# Fitting a nanobody to a CASTOR ACT domain-containing protein

Let us begin with an aspartate. It sat on a helix beside a leucine, offering a negative charge and oxygens able to accept hydrogen bonds. It belonged to our target, a CASTOR ACT domain-containing protein from Sporidiobolaceae.

Here is the target sequence, possibly a single domain of that protein: MATLDLSNPALELSFLPTQLSVIQLAPSRAIPPKLVEAVTSAGPDDFVSITRCPDEISVILATTLLDELYPPTAKEQPVESLGPWVAVKVKGPMDLSLTGILHELSRPLKTASVPIFASSTWNTDYVLIEERHKGAGRAALEEAGWKFAA

And here is the starting binder, a nanobody of 126 residues: QVQLVESGGGLVQAGGSLRLSCAASGRDFGNYIMGWFRQAPGKEREIVGAISPSGSTPYYADSVRGRVTISRDYAQNTVYLQMNSLKPEDTAVYYCAARRRTRPGYVDDPDAYDYWGQGTQVTVSS

Folding the sequences together gives this model.
């Protein structure tokens, strides 16, 4: 008894082209100006997120930008770093009739033992999958009835 | 819980080229800086170069700059060291090493690397 119609065009999935990293910075740490610039000058295909919480600053950014900000020679590094990831975007827009999207997205990935990092925006959901699991993640979603853009 | 296996070593004449490979196994290798080190008989282990987790930002020691290229294939979980214009003084055992990017330390300090391969011998004859 599925509540979502996966033939709905708003539920079409796509991979964003840019490899992403998720990093943790200490809450008292200055945010590099180049990272701020990435947010303020981002193009339509960029994904950059900075979330400041009481105990951390969590950042999603392009892996190449991470390596530029923190090259192998850099003495200072993020507190934690995970990646690279690829982002699966739900096309959207979401309306009130589309319930349980994140649940139905995550279920086949859990069954396939594919770890995820979720990031929701006003208009849609993004699910980050480790790059090494891209193939398995795509296959699991397609087997569950999800469709990817060509 | 990371294992590193080097391959591609061997005997080569001076002026020749050689490509070393480092196959990595284990989780989460996209968070590691990968380094190549070498150790000649009677000498201490020294850096040859390193590469950022994405493969976009390399570092090369001055003694090899212009003659080597480090690249990384994330899909195959493999790091390469392309060496050109080889000299007899390049004769050494070459080691692949890995360190988390978040671990403090200098890129050229062997003690900053947590995981090491067993090494592959490169011998450059005149």
């Amino acid at each position: 008894m599925a509540t979502l119609d996966l033939s709905n065009p708003a539920l079409e999935l796509s991979f964003l082209p840019t490899q992403l990293s998720v990093i943790q910075l200490a809450p008292s740490r200055a945010i590099p100006p180049k990272l701020v610039e990435a947010v303020t000058s981002a193009g339509p295909d960029d994904f950059v997120s900075i979330t400041r919480c009481p105990d951390e600053i969590s950042v999603i950014l392009a892996t190449t930008l991470l390596d530029e900000l923190y090259p192998p020679t850099a003495k200072e590094q993020p507190v934690e770093s995970l990646g690279p990831w690829v982002a699966v975007k739900v096309k959207g827009p979401m309306d009130l009739s589309l319930t349980g999207i994140l649940h139905e997205l995550s279920r086949p990935l859990k069954t396939a033992s594919v770890p995820i990092f979720a990031s929701s925006t006003w208009n849609t959901d993004y699910v980050l999958i480790e790059e090494r699991h891209k193939g398995a993640g795509r296959a699991a979603l397609e087997e569950a009835g999800w469709k990817f853009a060509a | 819980q990371v294992q590193l296996v080097e391959s591609g070593g061997g005997l080569v004449q001076a002026g020749g080229s050689l490509r070393l490979s480092c196959a990595a196994s284990g989780r989460d290798f996209g968070n590691y800086i990968m380094g190549w080190f070498r150790q000649a008989p009677g000498k201490e282990r020294e850096i040859v170069g390193a590469i950022s987790p994405s493969g976009s930002t390399p570092y090369y020691a001055d003694s090899v700059r212009g003659r080597v290229t480090i690249s990384r294939d994330y899909a195959q979980n493999t790091v390469y060291l392309q060496m050109n214009s080889l000299k007899p003084e390049d004769t050494a055992v070459y080691y692949c090493a890995a360190r988390r990017r978040t671990r403090p330390g200098y890129v050229d300090d062997p003690d900053a690397y947590d995981y090491w391969g067993q090494g592959t011998q490169v011998t450059v004859s005149s």

Numbering ran sequentially along each chain, with no antibody scheme, making our aspartate D67. Further along the target came a proline-rich loop, Y70 to T73, and a strand, Q77 to L82. A script chose replacements in the nanobody's binding loops, CDR1, CDR2 and CDR3, always starting from the best design so far, the incumbent. Every structure and every verdict on binding was computed, not measured.

## 1. Positions 100, 102 and 107

The first mutant changed CDR3: R to P at position 100, T to S at 102 and V to L at 107. Its predicted affinity, compared with that of the starting design, was lower. Proline removed a charge and restricted the backbone, but neither design could be placed reliably on the target, so contacts offered no explanation. The start remained the incumbent.

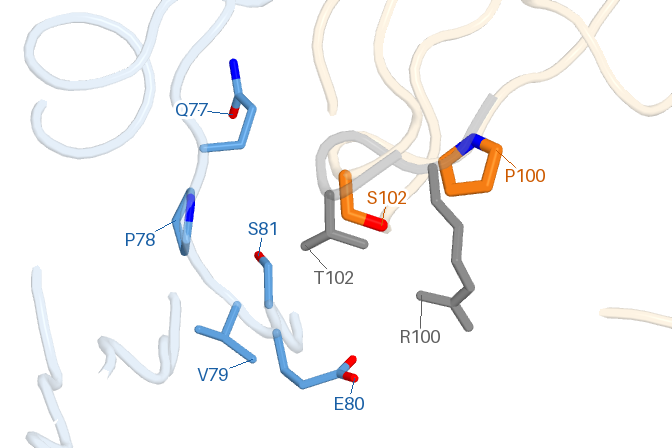
T to S at 102 and R to P at 100 near target Q77 to S81, with old side chains gray, new ones orange and target residues blue. Here and below, any dashes link polar atoms that lie close in one sampled model; some don't hold up in repeat predictions, and the text doesn't count them.

## 2. Positions 31, 51 and 101

Next came N to K at position 31, I to V at 51 and R to K at 101. The computed effect was unfavorable for binding. This mutant added a charge to CDR1, trimmed a hydrophobic side chain in CDR2 and exchanged basic groups in CDR3. With its placement uncertain, no single replacement could be blamed, and all were dropped.

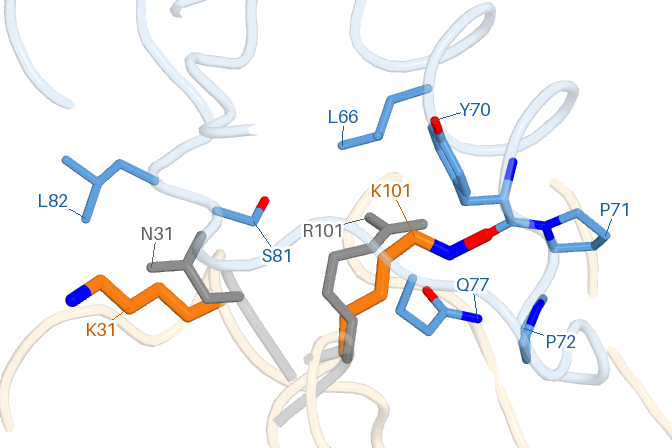
R to K at 101 and N to K at 31, with target residues including L66, Y70, Q77 and S81.

## 3. Positions 27, 30 and 101

The model said that R to D at position 27, G to Q at 30 and R to K at 101 together weakened the interface. CDR1 underwent a charge reversal and lost a flexible glycine, yet no dependable binding geometry emerged. Lysine at 101 had now appeared in two discarded mutants, though never alone.

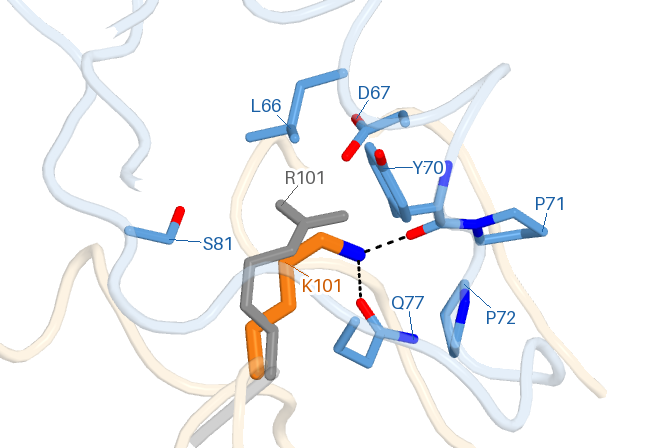
R to K at 101, with target residues including L66, D67, Y70 and Q77.

## 4. Positions 52, 53 and 107

This mutant combined S to Y at position 52, P to E at 53 and V to L at 107. Its modelled affinity fell below the incumbent's. CDR2 acquired an aromatic ring and a negative charge, but where they lay against the target remained unresolved. The incumbent stayed.

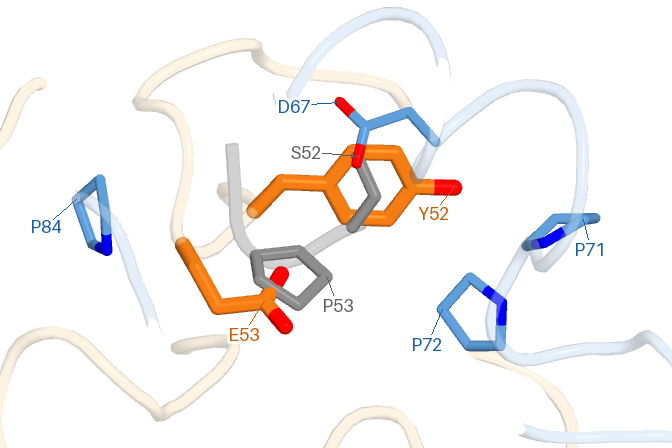
S to Y at 52 and P to E at 53, with target D67, P71, P72 and P84.

## 5. Positions 58, 102 and 107

For P to K at position 58, T to S at 102 and V to L at 107, the predicted effect on binding was adverse. There were again no trustworthy contacts to read. Every mutant carrying leucine at 107 had now been set aside, although its companions could have been responsible each time.

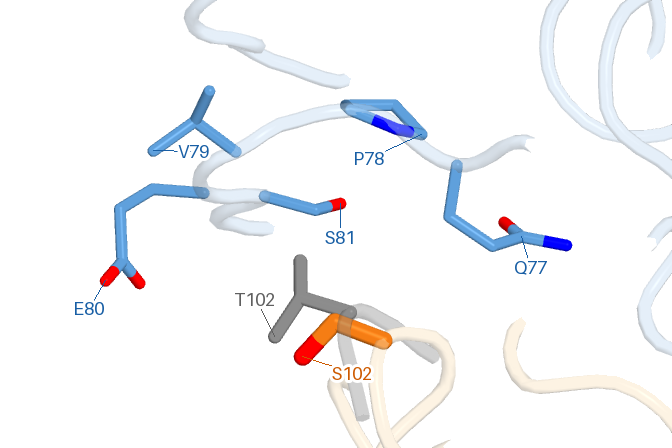
T to S at 102, with the target strand from Q77 to S81.

## 6. Positions 52, 57 and 100

According to the model, S to R at position 52, T to S at 57 and R to L at 100 made the interface weaker. In effect, a positive charge moved from CDR3 to CDR2. The nanobody still found no convincing orientation, and nothing was kept.

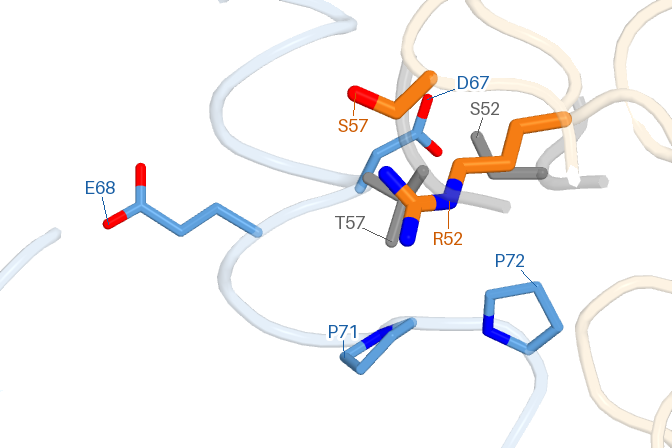
S to R at 52 and T to S at 57, with target D67, E68, P71 and P72.

## 7. Position 28

With a lone replacement, D to S at position 28, the expected affinity was lower than the incumbent's. The loss could therefore be assigned to exchanging this CDR1 acid for a small neutral side chain. Without a reliable structure of the complex, the reason stayed unknown. Aspartate was retained.

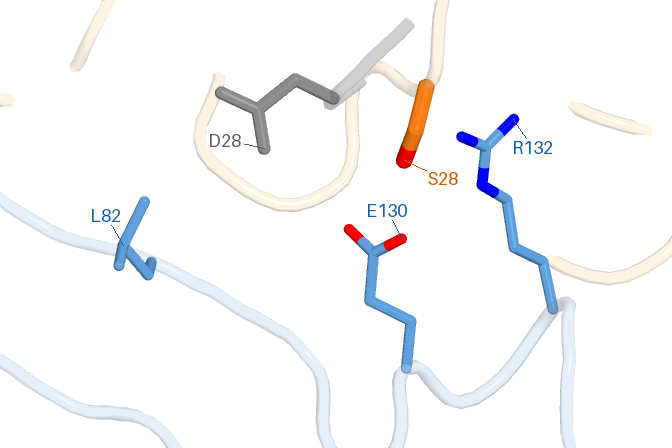
D to S at 28, with target L82, E130 and R132.

## 8. Position 52

S to R at position 52 returned by itself, and its computed effect was unfavorable. You might expect arginine to suit a site containing an aspartate, but opposite charges need a geometry that brings them together, and none was established here. Serine stayed, perhaps because this CDR2 position had little room for either arginine or the earlier tyrosine.

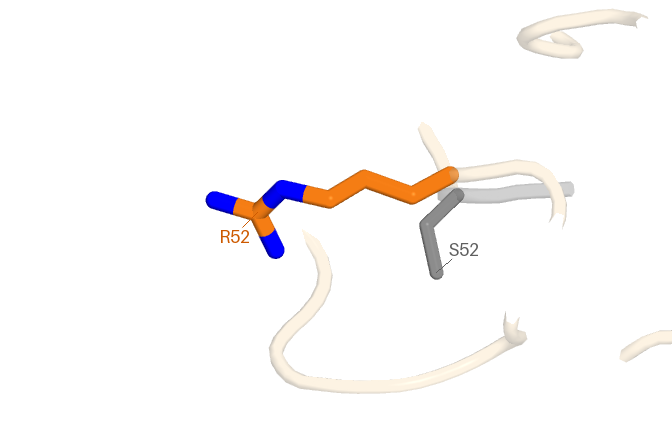
S to R at 52, with the old binder laid onto the new pose and no target residue near enough to draw.

## 9. Positions 31, 59 and 107

The model judged that N to D at position 31, Y to F at 59 and V to I at 107 weakened the interface. Shapes changed little: an amide became an acid, a ring lost its hydroxyl and a branched side chain grew. Contacts remained too uncertain to interpret, and the starting design held.

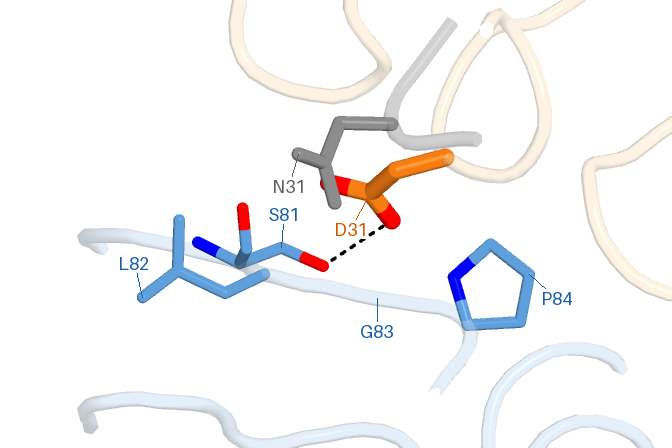
N to D at 31, with target S81, L82, G83 and P84.

## 10. Position 31

Then came N to Q at position 31. This mutant's predicted affinity, compared with the incumbent's, was higher. Where the asparagine version had no settled placement, the nanobody now had a well-defined one. Its Q31, in CDR1, hydrogen bonded to target S81 and the backbone of G83, while resting against S81 and L82.

Glutamine carries the same amide as asparagine, one carbon farther out. That reach plausibly let it meet the end of the target strand, with a neutral group that both donates and accepts hydrogen bonds, unlike the lysine and aspartate tried earlier. This mutant became the incumbent.

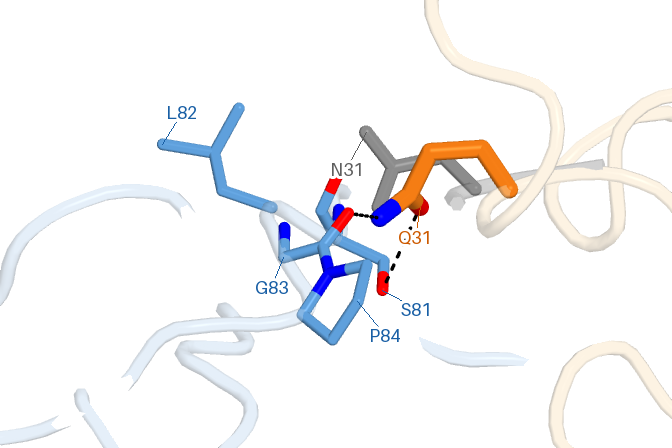
N to Q at 31, with target S81, L82, G83 and P84.

## 11. Position 54

S to A at position 54 was computed to be strongly unfavorable for binding. In the incumbent, this CDR2 serine had hydrogen bonded to target D67 through both its backbone and its side chain. Alanine removed the hydroxyl, and the defined placement vanished. The hydroxyl apparently mattered in this version of the loop, and the incumbent stood.

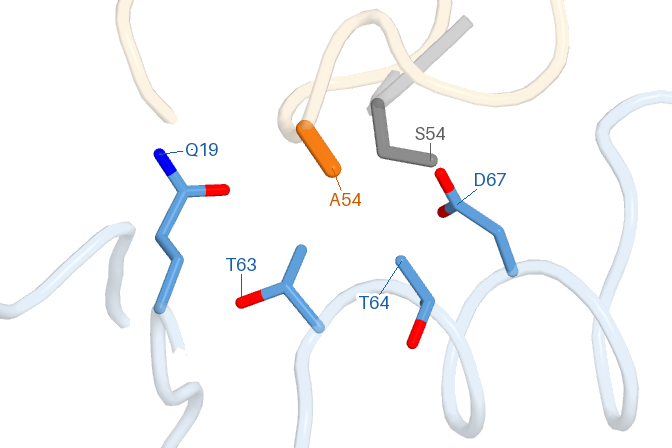
S to A at 54, with target Q19, T63, T64 and D67.

## 12. Position 53

The model said that P to V at position 53 greatly weakened the interface. The binder's proline had only grazed target D67, so direct contact hardly explained why the mutant could no longer be positioned reliably. Perhaps the rigid ring had helped hold its neighbor S54 toward the aspartate. The mutant was discarded.

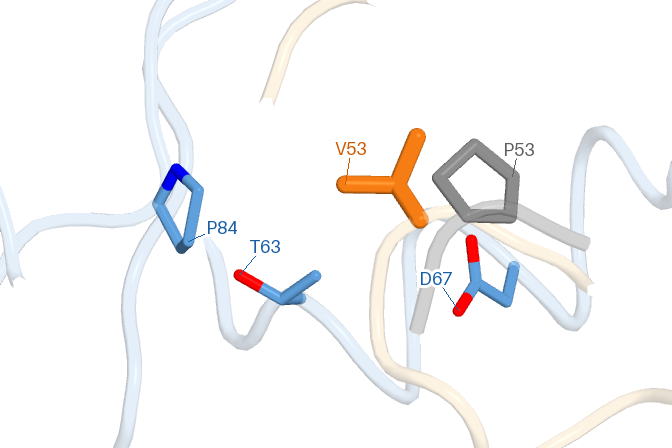
P to V at 53, with target T63, D67 and P84.

## 13. Position 57

With T to E at position 57, modelled affinity dropped far below the incumbent's. This CDR2 threonine had hydrogen bonded to the backbone of target D67 and nestled against D67, P71 and P72. Glutamate left no credible arrangement, possibly because it brought extra length and a negative charge next to another acid. Threonine stayed.

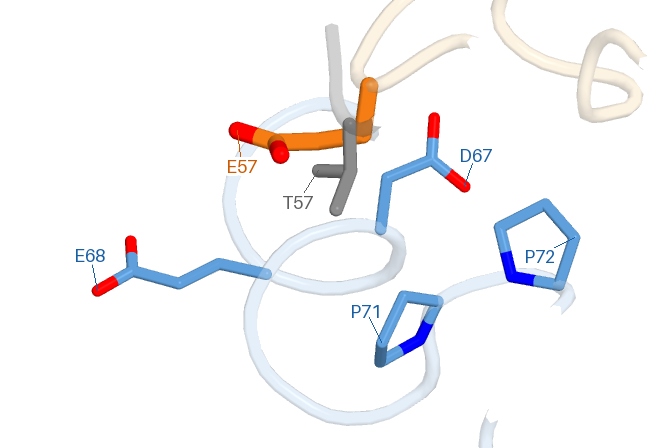
T to E at 57, with target D67, E68, P71 and P72.

## 14. Positions 28, 33 and 56

For D to V at position 28, I to M at 33 and S to T at 56, the predicted effect was severely unfavorable. Binder D28 had sat near the like-charged target E130, I33 had leaned on target P72, and S56 had brushed target T64 and D67. The mutant's orientation became uncertain, and it was dropped. Any relief of repulsion may have been outweighed by disturbed packing, but the replacements could not be separated.

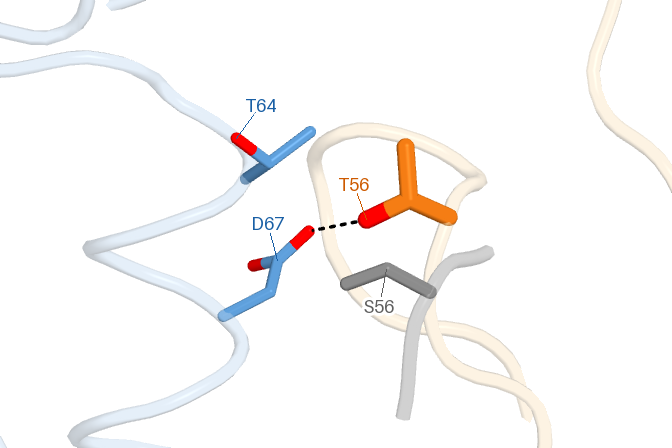
S to T at 56, with target T64 and D67.

## 15. Positions 27, 101 and 107

In the model, R to K at position 27, R to L at 101 and V to F at 107 left the interface much weaker. Binder R101 had formed a salt bridge with target D67, hydrogen bonded to Q77 and the Y70 backbone, and lain against L66 and S81. Binder V107 had touched target P72 and T73, while R27 had sat near another positive charge, target R132.

No reliable complex survived. Losing the polar network at 101 was one possible cause, and crowding by phenylalanine another. The incumbent remained.

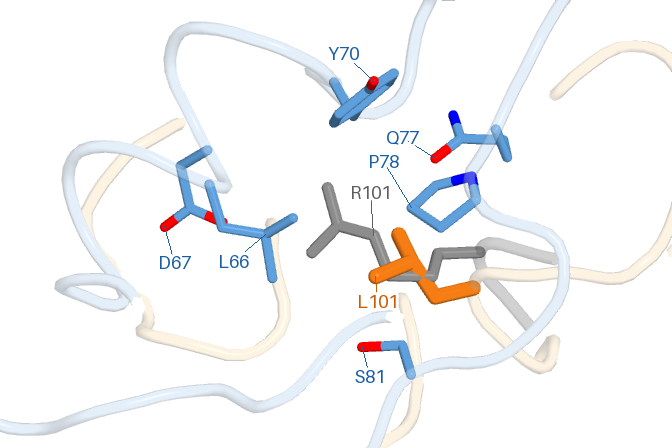
R to L at 101, with target L66, D67, Y70, Q77, P78 and S81.

## 16. Positions 99, 104 and 106

This mutant carried R to K at position 99, P to S at 104 and Y to Q at 106. Its expected affinity exceeded the incumbent's. None of these CDR3 positions had made a lasting target contact, and afterward only Q106 skimmed target T73 and K75.

Other changes appeared in CDR1. Binder D28 now rested against target R132, Q31 added packing against target G83, and binder R27 no longer sat close to R132. The benefit may thus have been indirect, through a shift in how the nanobody sat. All three replacements entered the new incumbent.

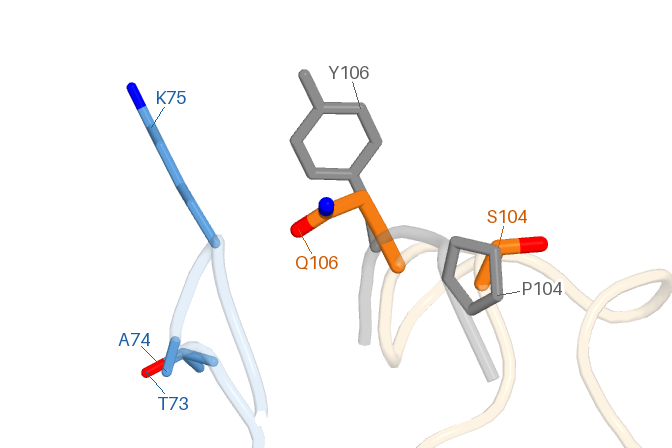
Y to Q at 106 and P to S at 104, with target T73, A74 and K75.

## 17. Positions 53, 54 and 101

Now consider P to V at position 53, S to A at 54 and R to I at 101. The computed effect was strongly favorable for binding. Where proline had scarcely reached the target, V53 packed against L66 and made a backbone hydrogen bond to D67. A54 lost the hydroxyl's bond to D67 but kept the backbone one, and settled against target T63 and T64. I101 gave up arginine's salt bridge and hydrogen bonds, and lay against target L66 and Y70.

Binder G55 and S56 also gained backbone hydrogen bonds to D67, and A50 met target P72. CDR2 now cradled the aspartate with its main chain, which plausibly made the arginine dispensable, while hydrophobic side chains covered the neighboring leucine.

Recall that the replacements at 53 and 54 had each fared very badly alone. They seemed to depend on their surroundings, whether each other, I101 or the recently altered CDR3. This mutant became the incumbent, with the credit going to the combination.

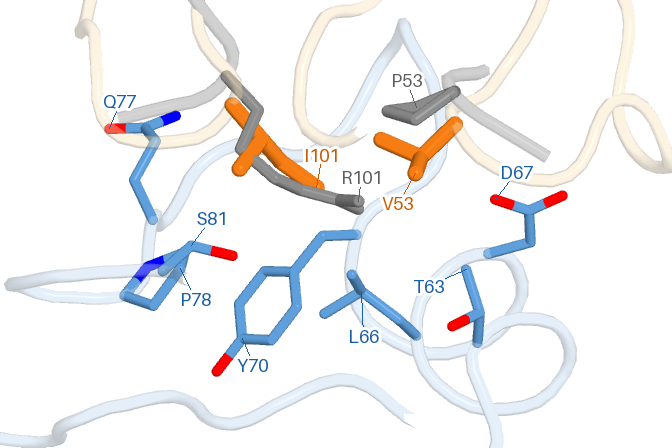
R to I at 101 and P to V at 53, with target residues including T63, L66, D67 and Y70.

## 18. Positions 28, 31 and 54

The model said that D to G at position 28, Q to V at 31 and A to S at 54 sharply weakened the interface. G28 kept only a glancing contact with target R132. V31 still touched target G83, but lost glutamine's hydrogen bonds to S21 and S81 and its packing against S81 and L82. Binder T57 also parted from target P71, and T102 from S81.

Binder S54 regained a side-chain bond to D67 while losing T64, and V53 picked up T63. Those gains evidently fell short. I would suspect the missing glutamine, although this mutant did not isolate it. The incumbent stayed.

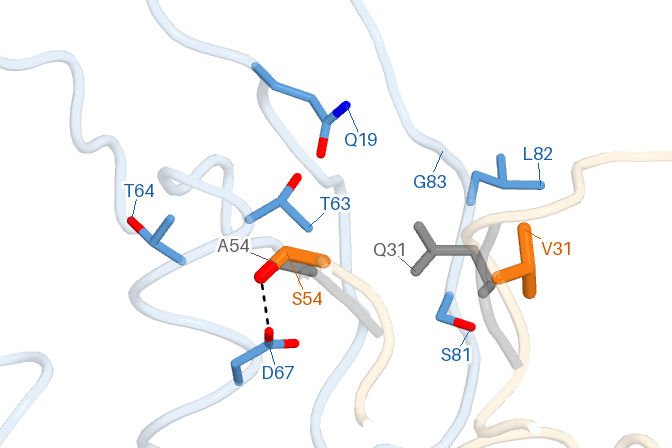
Q to V at 31 and A to S at 54, with target residues including T63, D67, S81 and G83.

## What the predictions favored

The best design was mutant 17, predicted to bind far better than the start, with a confidently modelled interface. It carried Q31, V53, A54, K99, I101, S104 and Q106.

Here is its sequence: QVQLVESGGGLVQAGGSLRLSCAASGRDFGQYIMGWFRQAPGKEREIVGAISVAGSTPYYADSVRGRVTISRDYAQNTVYLQMNSLKPEDTAVYYCAAKRITRSGQVDDPDAYDYWGQGTQVTVSS

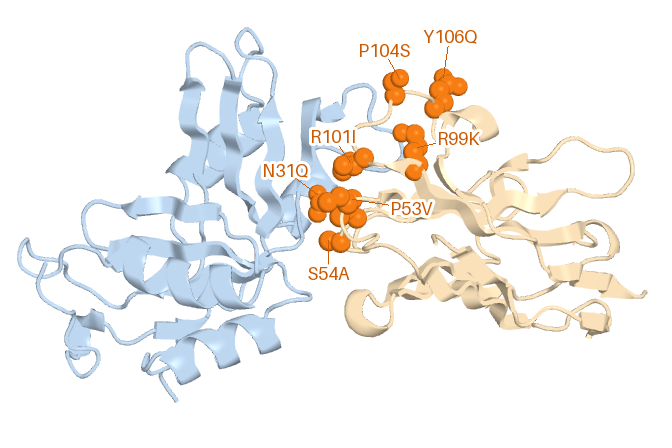
The whole final complex, with the target pale blue, the binder pale orange and side chains that differ from the start as orange spheres.

So what did this target want? Around its D67, the predictions favored backbone hydrogen bonds from binder positions 53 to 56, supported by the small hydroxyl side chains of S52 and S56. Beside that polar center, they favored V53, A54 and I101 as a nonpolar set, covering target T63, T64, L66 and Y70.

Along the target strand, they favored a long neutral amide at binder position 31, accompanied by T102 lying along P78 to S81 and R100 bonding to the S81 backbone. Target P72 offered a packing surface for binder I33, A50, T57, Y59 and V107, while binder D28 met target R132 and framework Y74 met P84.

The predictions argued against glutamate at 57, arginine at 52 and serine at 28, and, less directly, against removing the amide at 31. They also disfavored valine at 53 or alanine at 54 introduced alone: around this aspartate, those side chains were preferred only as part of a combination.